The target here was tRNA 2-thiouridine synthesizing protein A from Gammaproteobacteria, a small sulfur carrier that takes part in tRNA modification. Its sequence, which may be one domain of the protein, was: MDSSQLKIVTIDAIGQPCPMPLLMLKRALKANSITETKFHLISSDENSEVDILRYCQLHHLQCRFQMISDHEFHYEIAQNMQD
The binder was a 94-residue minibinder, and the first working design was: SELEKYIKIIEDILKNNKKKHAEVIKIFIEALSAIMKHMKLMSKKDENEFYDIIDLLDEVDPKPSKKSKKRAKKVAKSLKKFLKKMLKKVKANN

This is the structural model for those sequences.
């Protein structure tokens, strides 16, 4: 019952144009229990910020965005505990 | 233009598809990518329709079946309509 033991699923979408990173996230969300999983999505498309953040907002998911470089964007996605 | 290219390809798929199911799905993704280049021209309603089409595509099983091909046809119809709308907006803005 230790919440620090969440499974981490990495979604490597480097080289994939939008909307492919979002489609890969949706697939991962269907394949894994949202209560047991933290998702780490990596994209090289600058337009992924709009896609991923909007999707997470609409579906009440917590999302933390980090730009590593002009060509590497990271998203930490998890169940929104405040919902 | 790139939008005109995909309109023609999708119309051919709807009329008499000779492409493999996986190739059709790839074409849908490419068409959506082409549309995203023009997101600045989208209204809020257009954005909602765009993401609704993405949801429809996500329901298409990549393994060919009667059900997945029927769903792919629904995506093709929606995508064609949206591509034509975006083409009009692009031409009006040039």
């Amino acid at each position: 019952m230790d919440s620090s033991q969440l499974k981490i699923v990495t979604i490597d979408a480097i080289g994939q144009p939008c909307p492919m990173p979002l489609l890969m996230l949706k697939r991962a969300l269907k394949a894994n229990s949202i209560t047991e999983t933290k998702f780490h999505l990596i994209s090289s498309d600058e337009n992924s910020e709009v896609d991923i953040l909007r999707y997470c907002q609409l579906h009440h998911l917590q999302c933390r965005f980090q730009m590593i470089s002009d060509h590497e964007f990271h998203y930490e996605i998890a169940q929104n505990m405040q919902d | 233009s790139e939008l005109e290219k995909y309109i023609k390809i999708i119309e051919d798929i709807l009329k008499n598809n000779k492409k493999k199911h996986a190739e059709v799905i790839k074409i849908f993704i490419e068409a959506l990518s082409a549309i995203m280049k023009h997101m600045k021209l989208m209204s809020k309603k257009d954005e909602n329709e765009f993401y609704d089409i993405i949801d429809l595509l996500d329901e298409v099983d990549p393994k060919p079946s009667k059900k997945s091909k029927k769903r792919a046809k629904k995506v093709a119809k929606s995508l064609k309509k949206f591509l034509k709308k975006m083409l009009k907006k692009v031409k009006a803005n040039n």

No laboratory measurement stands behind what follows: the structures and the effects on binding were all computed.

The site on the target combined a short loop, P17, C18 and P19, with helical residues running from M20 to K30 and from N47 to H59. It offered greasy side chains (M20, L22, L23, L58), positive ones (K26, R27, K30, R54) and one prominent acid, D51. The binder met it with helices 2 and 3. On helix 2, I29, L32, S33 and M36 lay near the loop and M20. On helix 3, E47, N48, Y51, I54, D55 and D58 faced the target's helices.

The first design carried I54W. In the working design, I54 on helix 3 packed against the target's P19 and L23, so the mutation put a much larger aromatic ring into a greasy contact. It was predicted to weaken binding, and I54 stayed. The model gave no reliable placement for W54; perhaps the larger side chain simply did not fit the space.

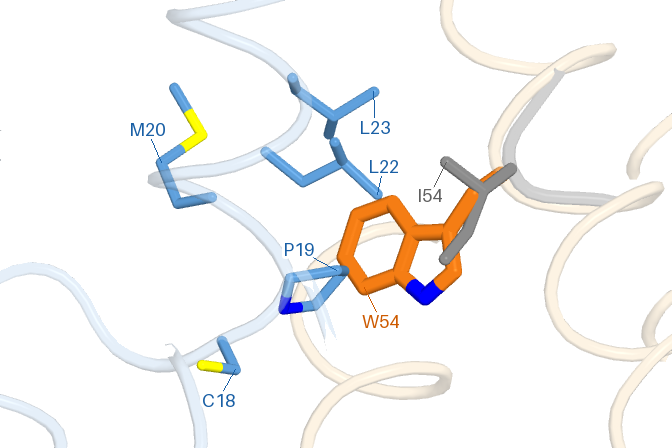
I54W laid onto the earlier design's pose, with the old side chain gray, the new one orange and target residues C18, P19, M20, L22 and L23 blue. These views use one predicted model apiece and draw its polar contacts as dashes; the description keeps to bonds found in a majority of the models.

The next design changed three helix 2 residues: I29Q, S33K and M36V. I29 had packed on M20 and L23, S33 had hydrogen-bonded to the backbone of C18, and M36 had touched C18, P19 and D51. The combination was predicted to be deleterious and was dropped. Its new contacts could not be read with confidence. Polar Q29 may suit M20 and L23 poorly, but the three mutations cannot be judged separately.

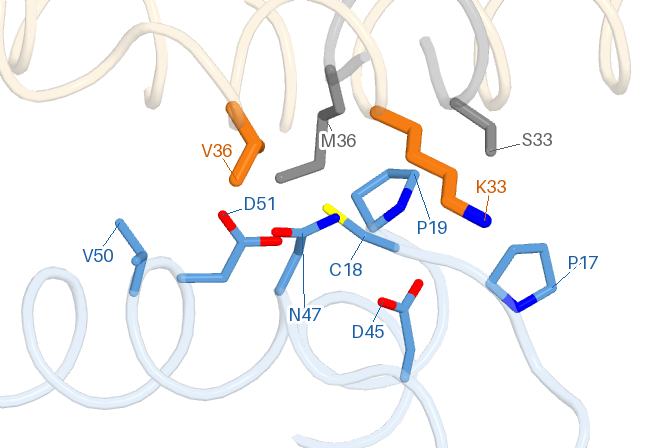
M36V and S33K, shown with target residues P17, C18, P19, D45, N47, V50 and D51.

S33Y then tested the serine position alone, replacing a small hydroxyl side chain with a large aromatic one that also carries a hydroxyl. The residue at stake was the one bonded to the backbone of C18. Computed binding went down, and S33 was kept. No dependable pose emerged for Y33, though its bulk is a plausible reason, since a hydroxyl was still present.

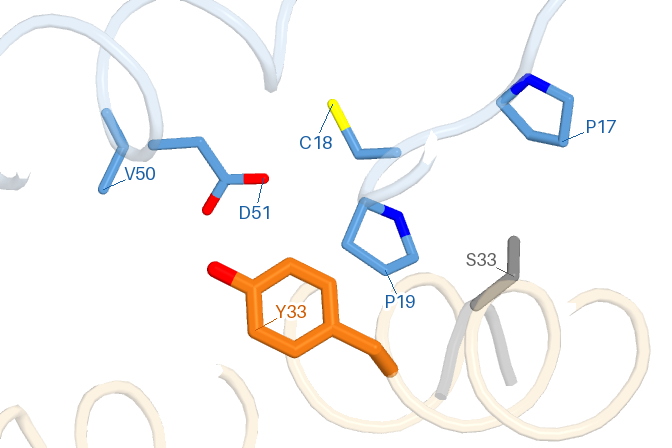
S33Y laid onto the earlier design's pose, with target residues P17, C18, P19, V50 and D51.

Another design paired S33K with E11D. E11, on helix 1, had no steady contact with the target, and E11D kept its negative charge. S33K exchanged the small serine for a long, positively charged side chain. The pair was predicted to diminish binding, so neither mutation was carried forward. The new side chains were not placed reliably. Losing the serine's bond to C18 is a likely cause, though E11D was never tested alone.

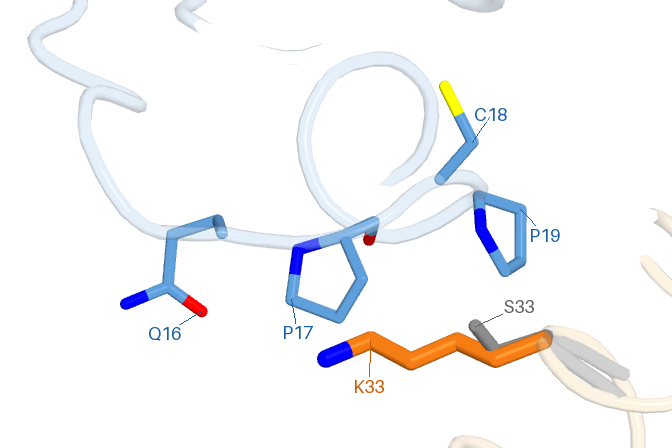
S33K laid onto the earlier design's pose, with target residues Q16, P17, C18 and P19.

S33K returned with M36V, which shortened the side chain touching C18, P19 and D51 while keeping it apolar. This pair, too, was predicted to destabilize the complex, and the working design was still the starting one. Again the modelled contacts were too uncertain to interpret. Lysine's size and charge may have been the problem, but this design alone could not clear M36V of blame.

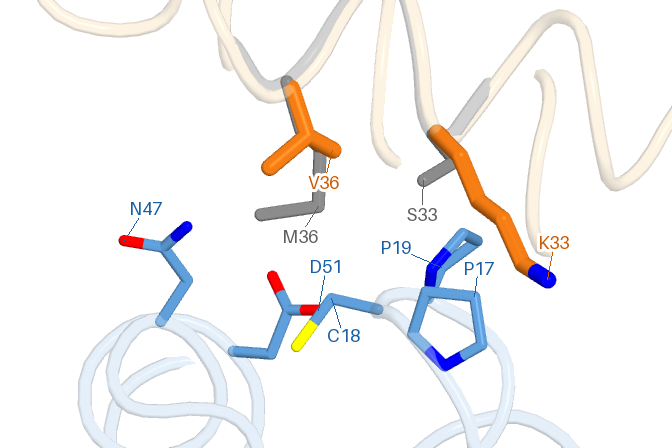
M36V and S33K laid onto the earlier design's pose, with target residues P17, C18, P19, N47 and D51.

M36V next appeared with V24Q and E47V, and without S33K. V24, on helix 2, had no steady target contact. E47, at the start of helix 3, had formed a salt bridge with the target's R54, which E47V would remove. The three together were predicted to boost binding by a large margin, and all became part of the working design. V36 still packed on C18 and D51, while V47 packed on R54 and L58. Around them, M39 gained contact with D51, K44 with L58, and the backbone of M42 bonded to R54. An apolar V47 may suit L58 better than a charged glutamate, but the gain belongs to the trio.

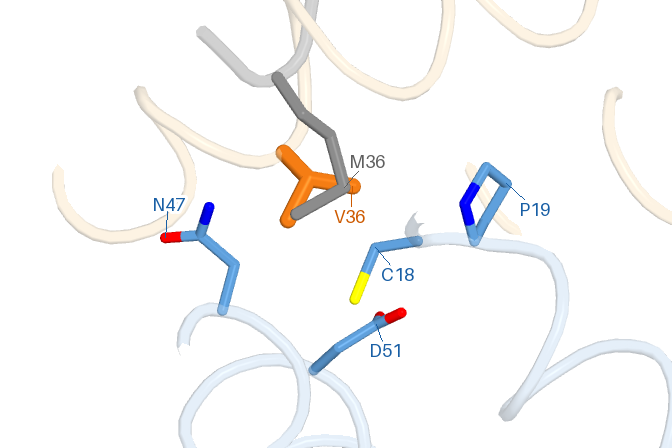
M36V, shown with target residues C18, P19, N47 and D51.

In the new working design, Y51 packed on L22, Y55 and H59 and its side chain hydrogen-bonded to the backbone of Y55. D58 packed on L23 and formed a salt bridge with R27. The next design, Y51F plus D58A, removed one hydroxyl and one negative charge. It was predicted to weaken binding severely, and both original residues stayed. No trustworthy contacts were modelled for the replacements. Neither can make the polar interaction of the residue it replaced, which probably mattered, although the two losses cannot be weighed apart.

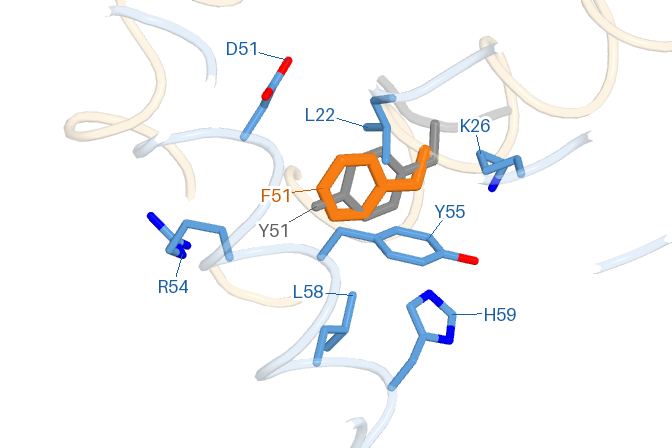
Y51F, shown with target residues L22, K26, D51, R54, Y55, L58 and H59.

Three mutations followed: V47L, I54T and K63E. V47 packed on R54 and L58, I54 on P19 and L23, and K63 had no steady target contact. The set was predicted to be deleterious, and none was kept. L47 held R54 but lost L58. T54 kept P19 and gained a hydrogen bond to K26, yet lost L23. Threonine is smaller and more polar than isoleucine, which may explain the weaker greasy contact, but the result is shared by all three.

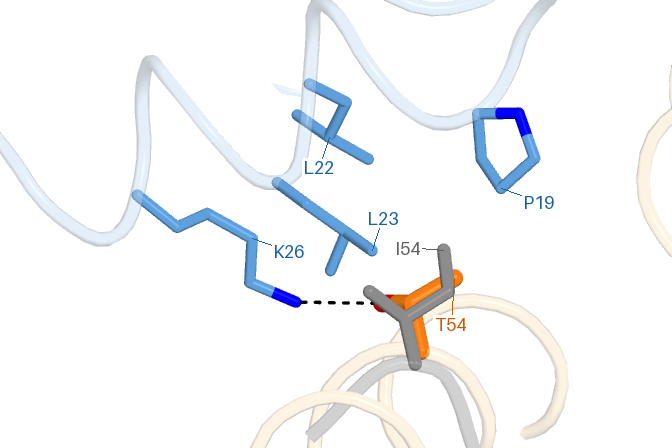
I54T, shown with target residues P19, L22, L23 and K26.

I54M with D58E looked conservative: one apolar side chain for another, and one acid for a slightly longer one. I54 was packing on P19 and L23, and D58 on L23 while paired with R27. Computed binding nevertheless went down sharply, and the working design was unchanged. M54 touched P19, L22 and L23, while E58 kept both L23 and the salt bridge with R27. The contacts, then, do not explain the size of the loss.

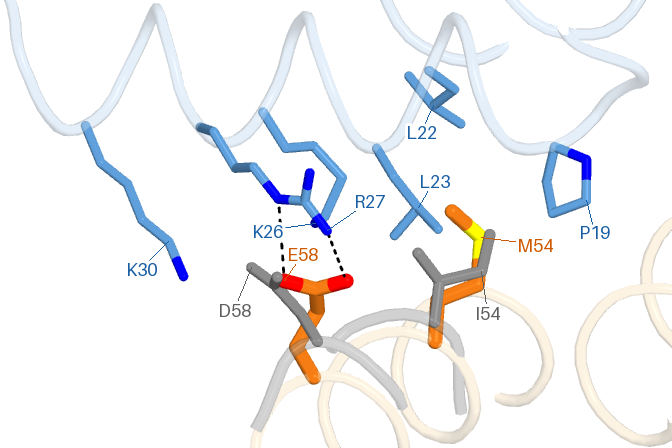
I54M and D58E, shown with target residues P19, L22, L23, K26, R27 and K30.

V36R, V47K and A72I came next. V36 had packed on C18 and D51, V47 on R54 and L58, and A72, on helix 4, had touched nothing steadily. Together they were predicted to diminish binding and were set aside. R36 did form a salt bridge with D51 and a hydrogen bond to the backbone of N47, but K47 lost its contacts, the binder's pose shifted, and M39 let go of V50, D51 and R54. Placing positive K47 near positive R54 was probably unfavorable, though the other mutations contributed to an unknown degree.

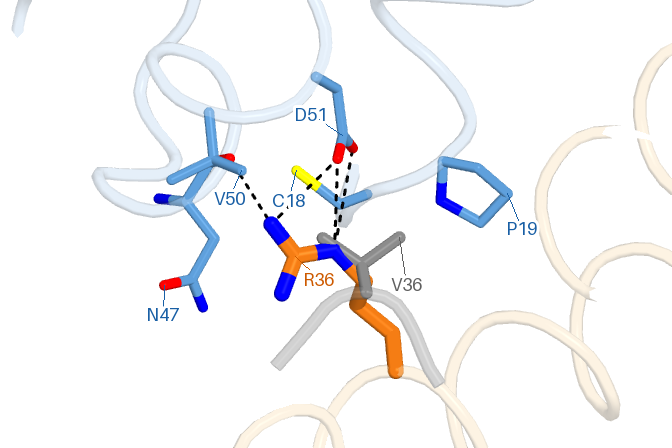
V36R, shown with target residues C18, P19, N47, V50 and D51.

F50Y was a single mutation that added a hydroxyl to an aromatic ring on helix 3. F50 had only grazed the target's P19 and D51. The change was predicted to be beneficial, and Y50 joined the working design. Y50 now hydrogen-bonded to D51 and packed on it, even as M39 lost its contacts with D51 and R54. The added hydroxyl, able to bond with an acid where phenylalanine's side chain cannot, is the likely reason.

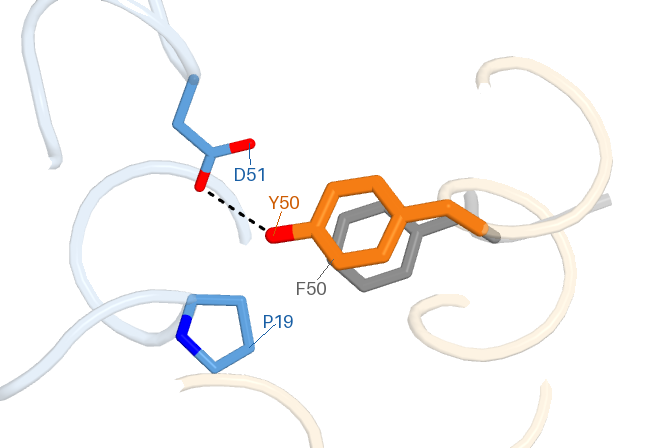
F50Y, shown with target residues P19 and D51.

D61I and P62Q altered the end of helix 3, where neither D61 nor P62 had a steady contact. One mutation replaced a charge with an apolar side chain; the other replaced proline with a polar one. The pair was predicted to strengthen binding, and both were carried forward. I61 packed on M20, and Q62 on R27. An apolar side chain beside M20 makes chemical sense, but the benefit cannot be divided between the two.

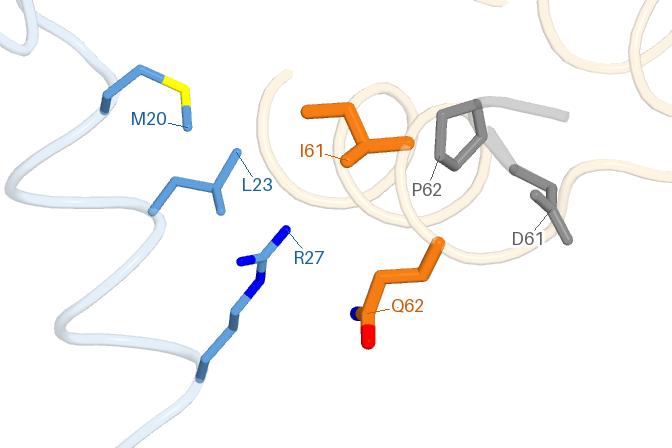
D61I and P62Q, shown with target residues M20, L23 and R27.

Y50I revisited the tyrosine that bonded to and packed on D51, putting a branched apolar side chain in its place. On its own, this was predicted to destabilize the complex greatly, and Y50 stayed. I50 had no steady target contact, while V36 lost C18, I54 lost L22 and L57 lost L23. Isoleucine's side chain cannot hydrogen-bond to D51, which probably accounts for part of the damage.

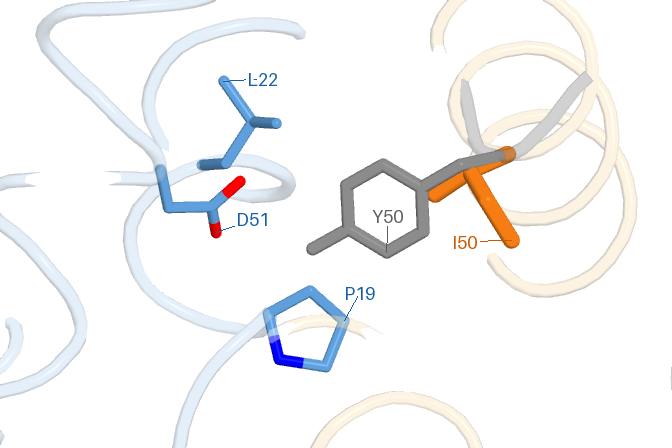
Y50I, shown with target residues P19, L22 and D51.

Y50I was then joined by L57A and I61L. L57 had packed on L23, and I61 on M20. The design was predicted to be strongly deleterious, leaving the working design as it was. I50 and A57 made no steady contact, and L61 lost M20, only brushing L23 and R27. Y50I had already proved costly in the model by itself, so the cost of the other two remains unclear.

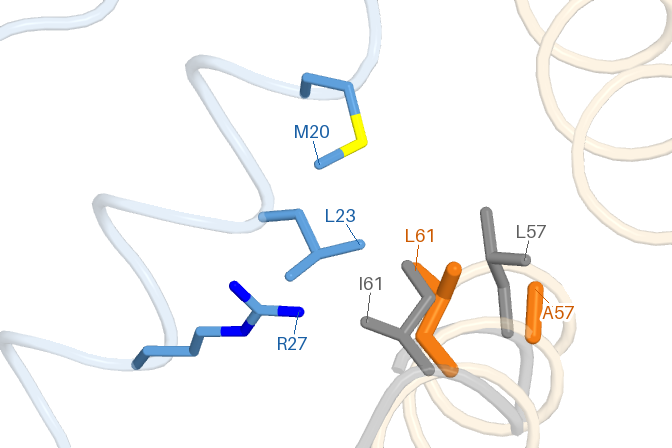
I61L and L57A, shown with target residues M20, L23 and R27.

I29Y and L57K changed two apolar residues, one that packed on M20 and one that packed on L23. The first became a larger aromatic, the second a long, charged side chain. Predicted binding fell heavily, and neither was adopted. The new side chains had no reliable placement. A charge at position 57 is a poor match for L23, which may have contributed, but the mutations were not separated.

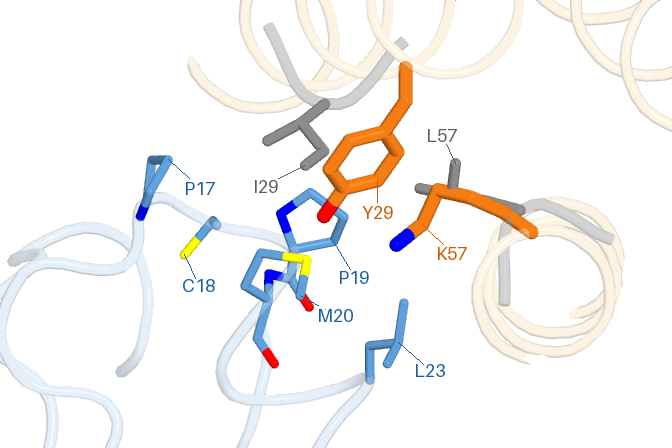
I29Y and L57K laid onto the earlier design's pose, with target residues P17, C18, P19, M20 and L23.

K37S shortened a helix 2 side chain and removed its charge. K37 had only skimmed N47 on the target. The mutation was predicted to be roughly neutral, so the working design kept K37. S37 skimmed N47 in the same way; Y51 gained L58 while M39 lost R54. With so little contact at position 37, there was probably little to lose.

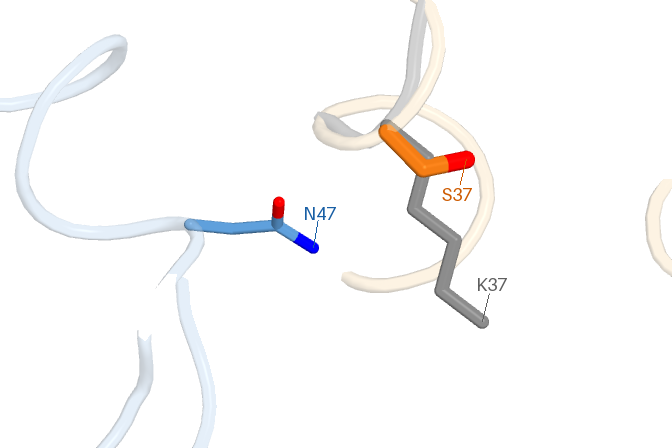
K37S, shown with target residue N47.

Q62I replaced the polar glutamine that packed on R27 with an apolar side chain. Computed binding was essentially unchanged, and Q62 was retained. I62 packed on R27 as well, so contact there does not seem to depend on glutamine's polarity.

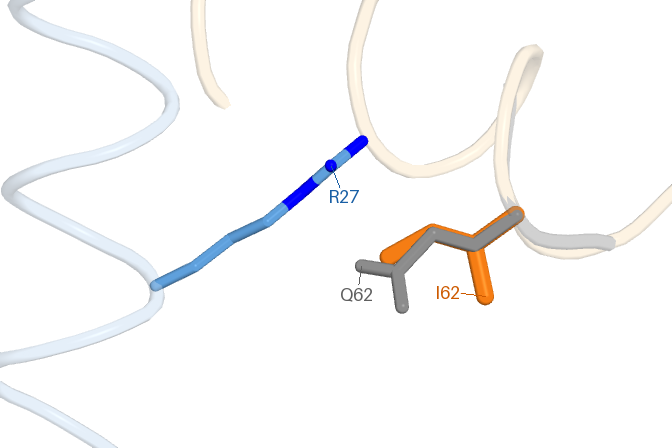
Q62I, shown with target residue R27.

That was the last design, and the best overall was the working design carrying V24Q, M36V, E47V, F50Y, D61I and P62Q, predicted to bind far better than the starting one: SELEKYIKIIEDILKNNKKKHAEQIKIFIEALSAIVKHMKLMSKKDVNEYYDIIDLLDEVIQKPSKKSKKRAKKVAKSLKKFLKKMLKKVKANN

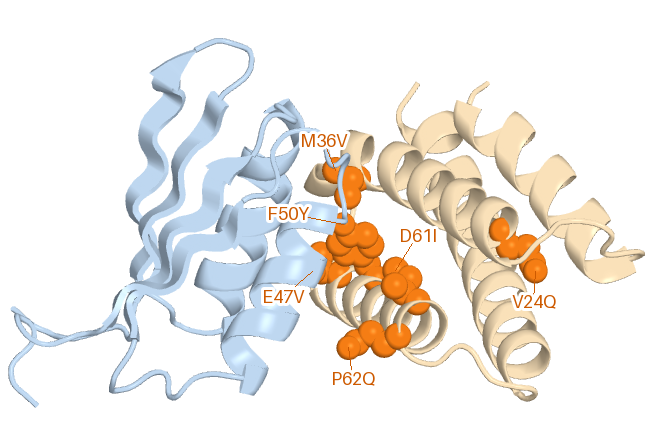
The whole final complex, with the target pale blue, the binder pale orange and the side chains that differ from the start shown as orange spheres.

Taken together, the predictions favor a binder that matches each patch of this target in kind. Near P19, L22 and L23, position 54 favors isoleucine: tryptophan alone was worse, and threonine and methionine were worse in company. L57 also packs on L23, and I29 and I61 on M20, so apolar side chains look sensible at all three, though their replacements were only tested in combinations. By the loop, position 33 favors a small serine that can bond to the backbone of C18; tyrosine was worse alone, and lysine in every combination tried.

The clearest lesson concerns D51. Position 50 wants tyrosine, which was predicted to be better than phenylalanine and far better than isoleucine, each compared by a single mutation. Facing R54 and L58, valine at 47 belonged to a much improved trio, while leucine and lysine appeared only in poorer sets. V36 also came in with that trio, and arginine there failed in company despite its salt bridge with D51.

Acids suit the positive patch: D58 pairs with R27, and D55 with K26 and K30, though D55 was never varied. Keeping Y51 and D58 is prudent, since changing both at once was very costly. At the edges, K37 and Q62 tolerated change. What to avoid is bulk at 33 or 54, the loss of tyrosine at 50, and, more tentatively, positive charge at 33, 47 or 57.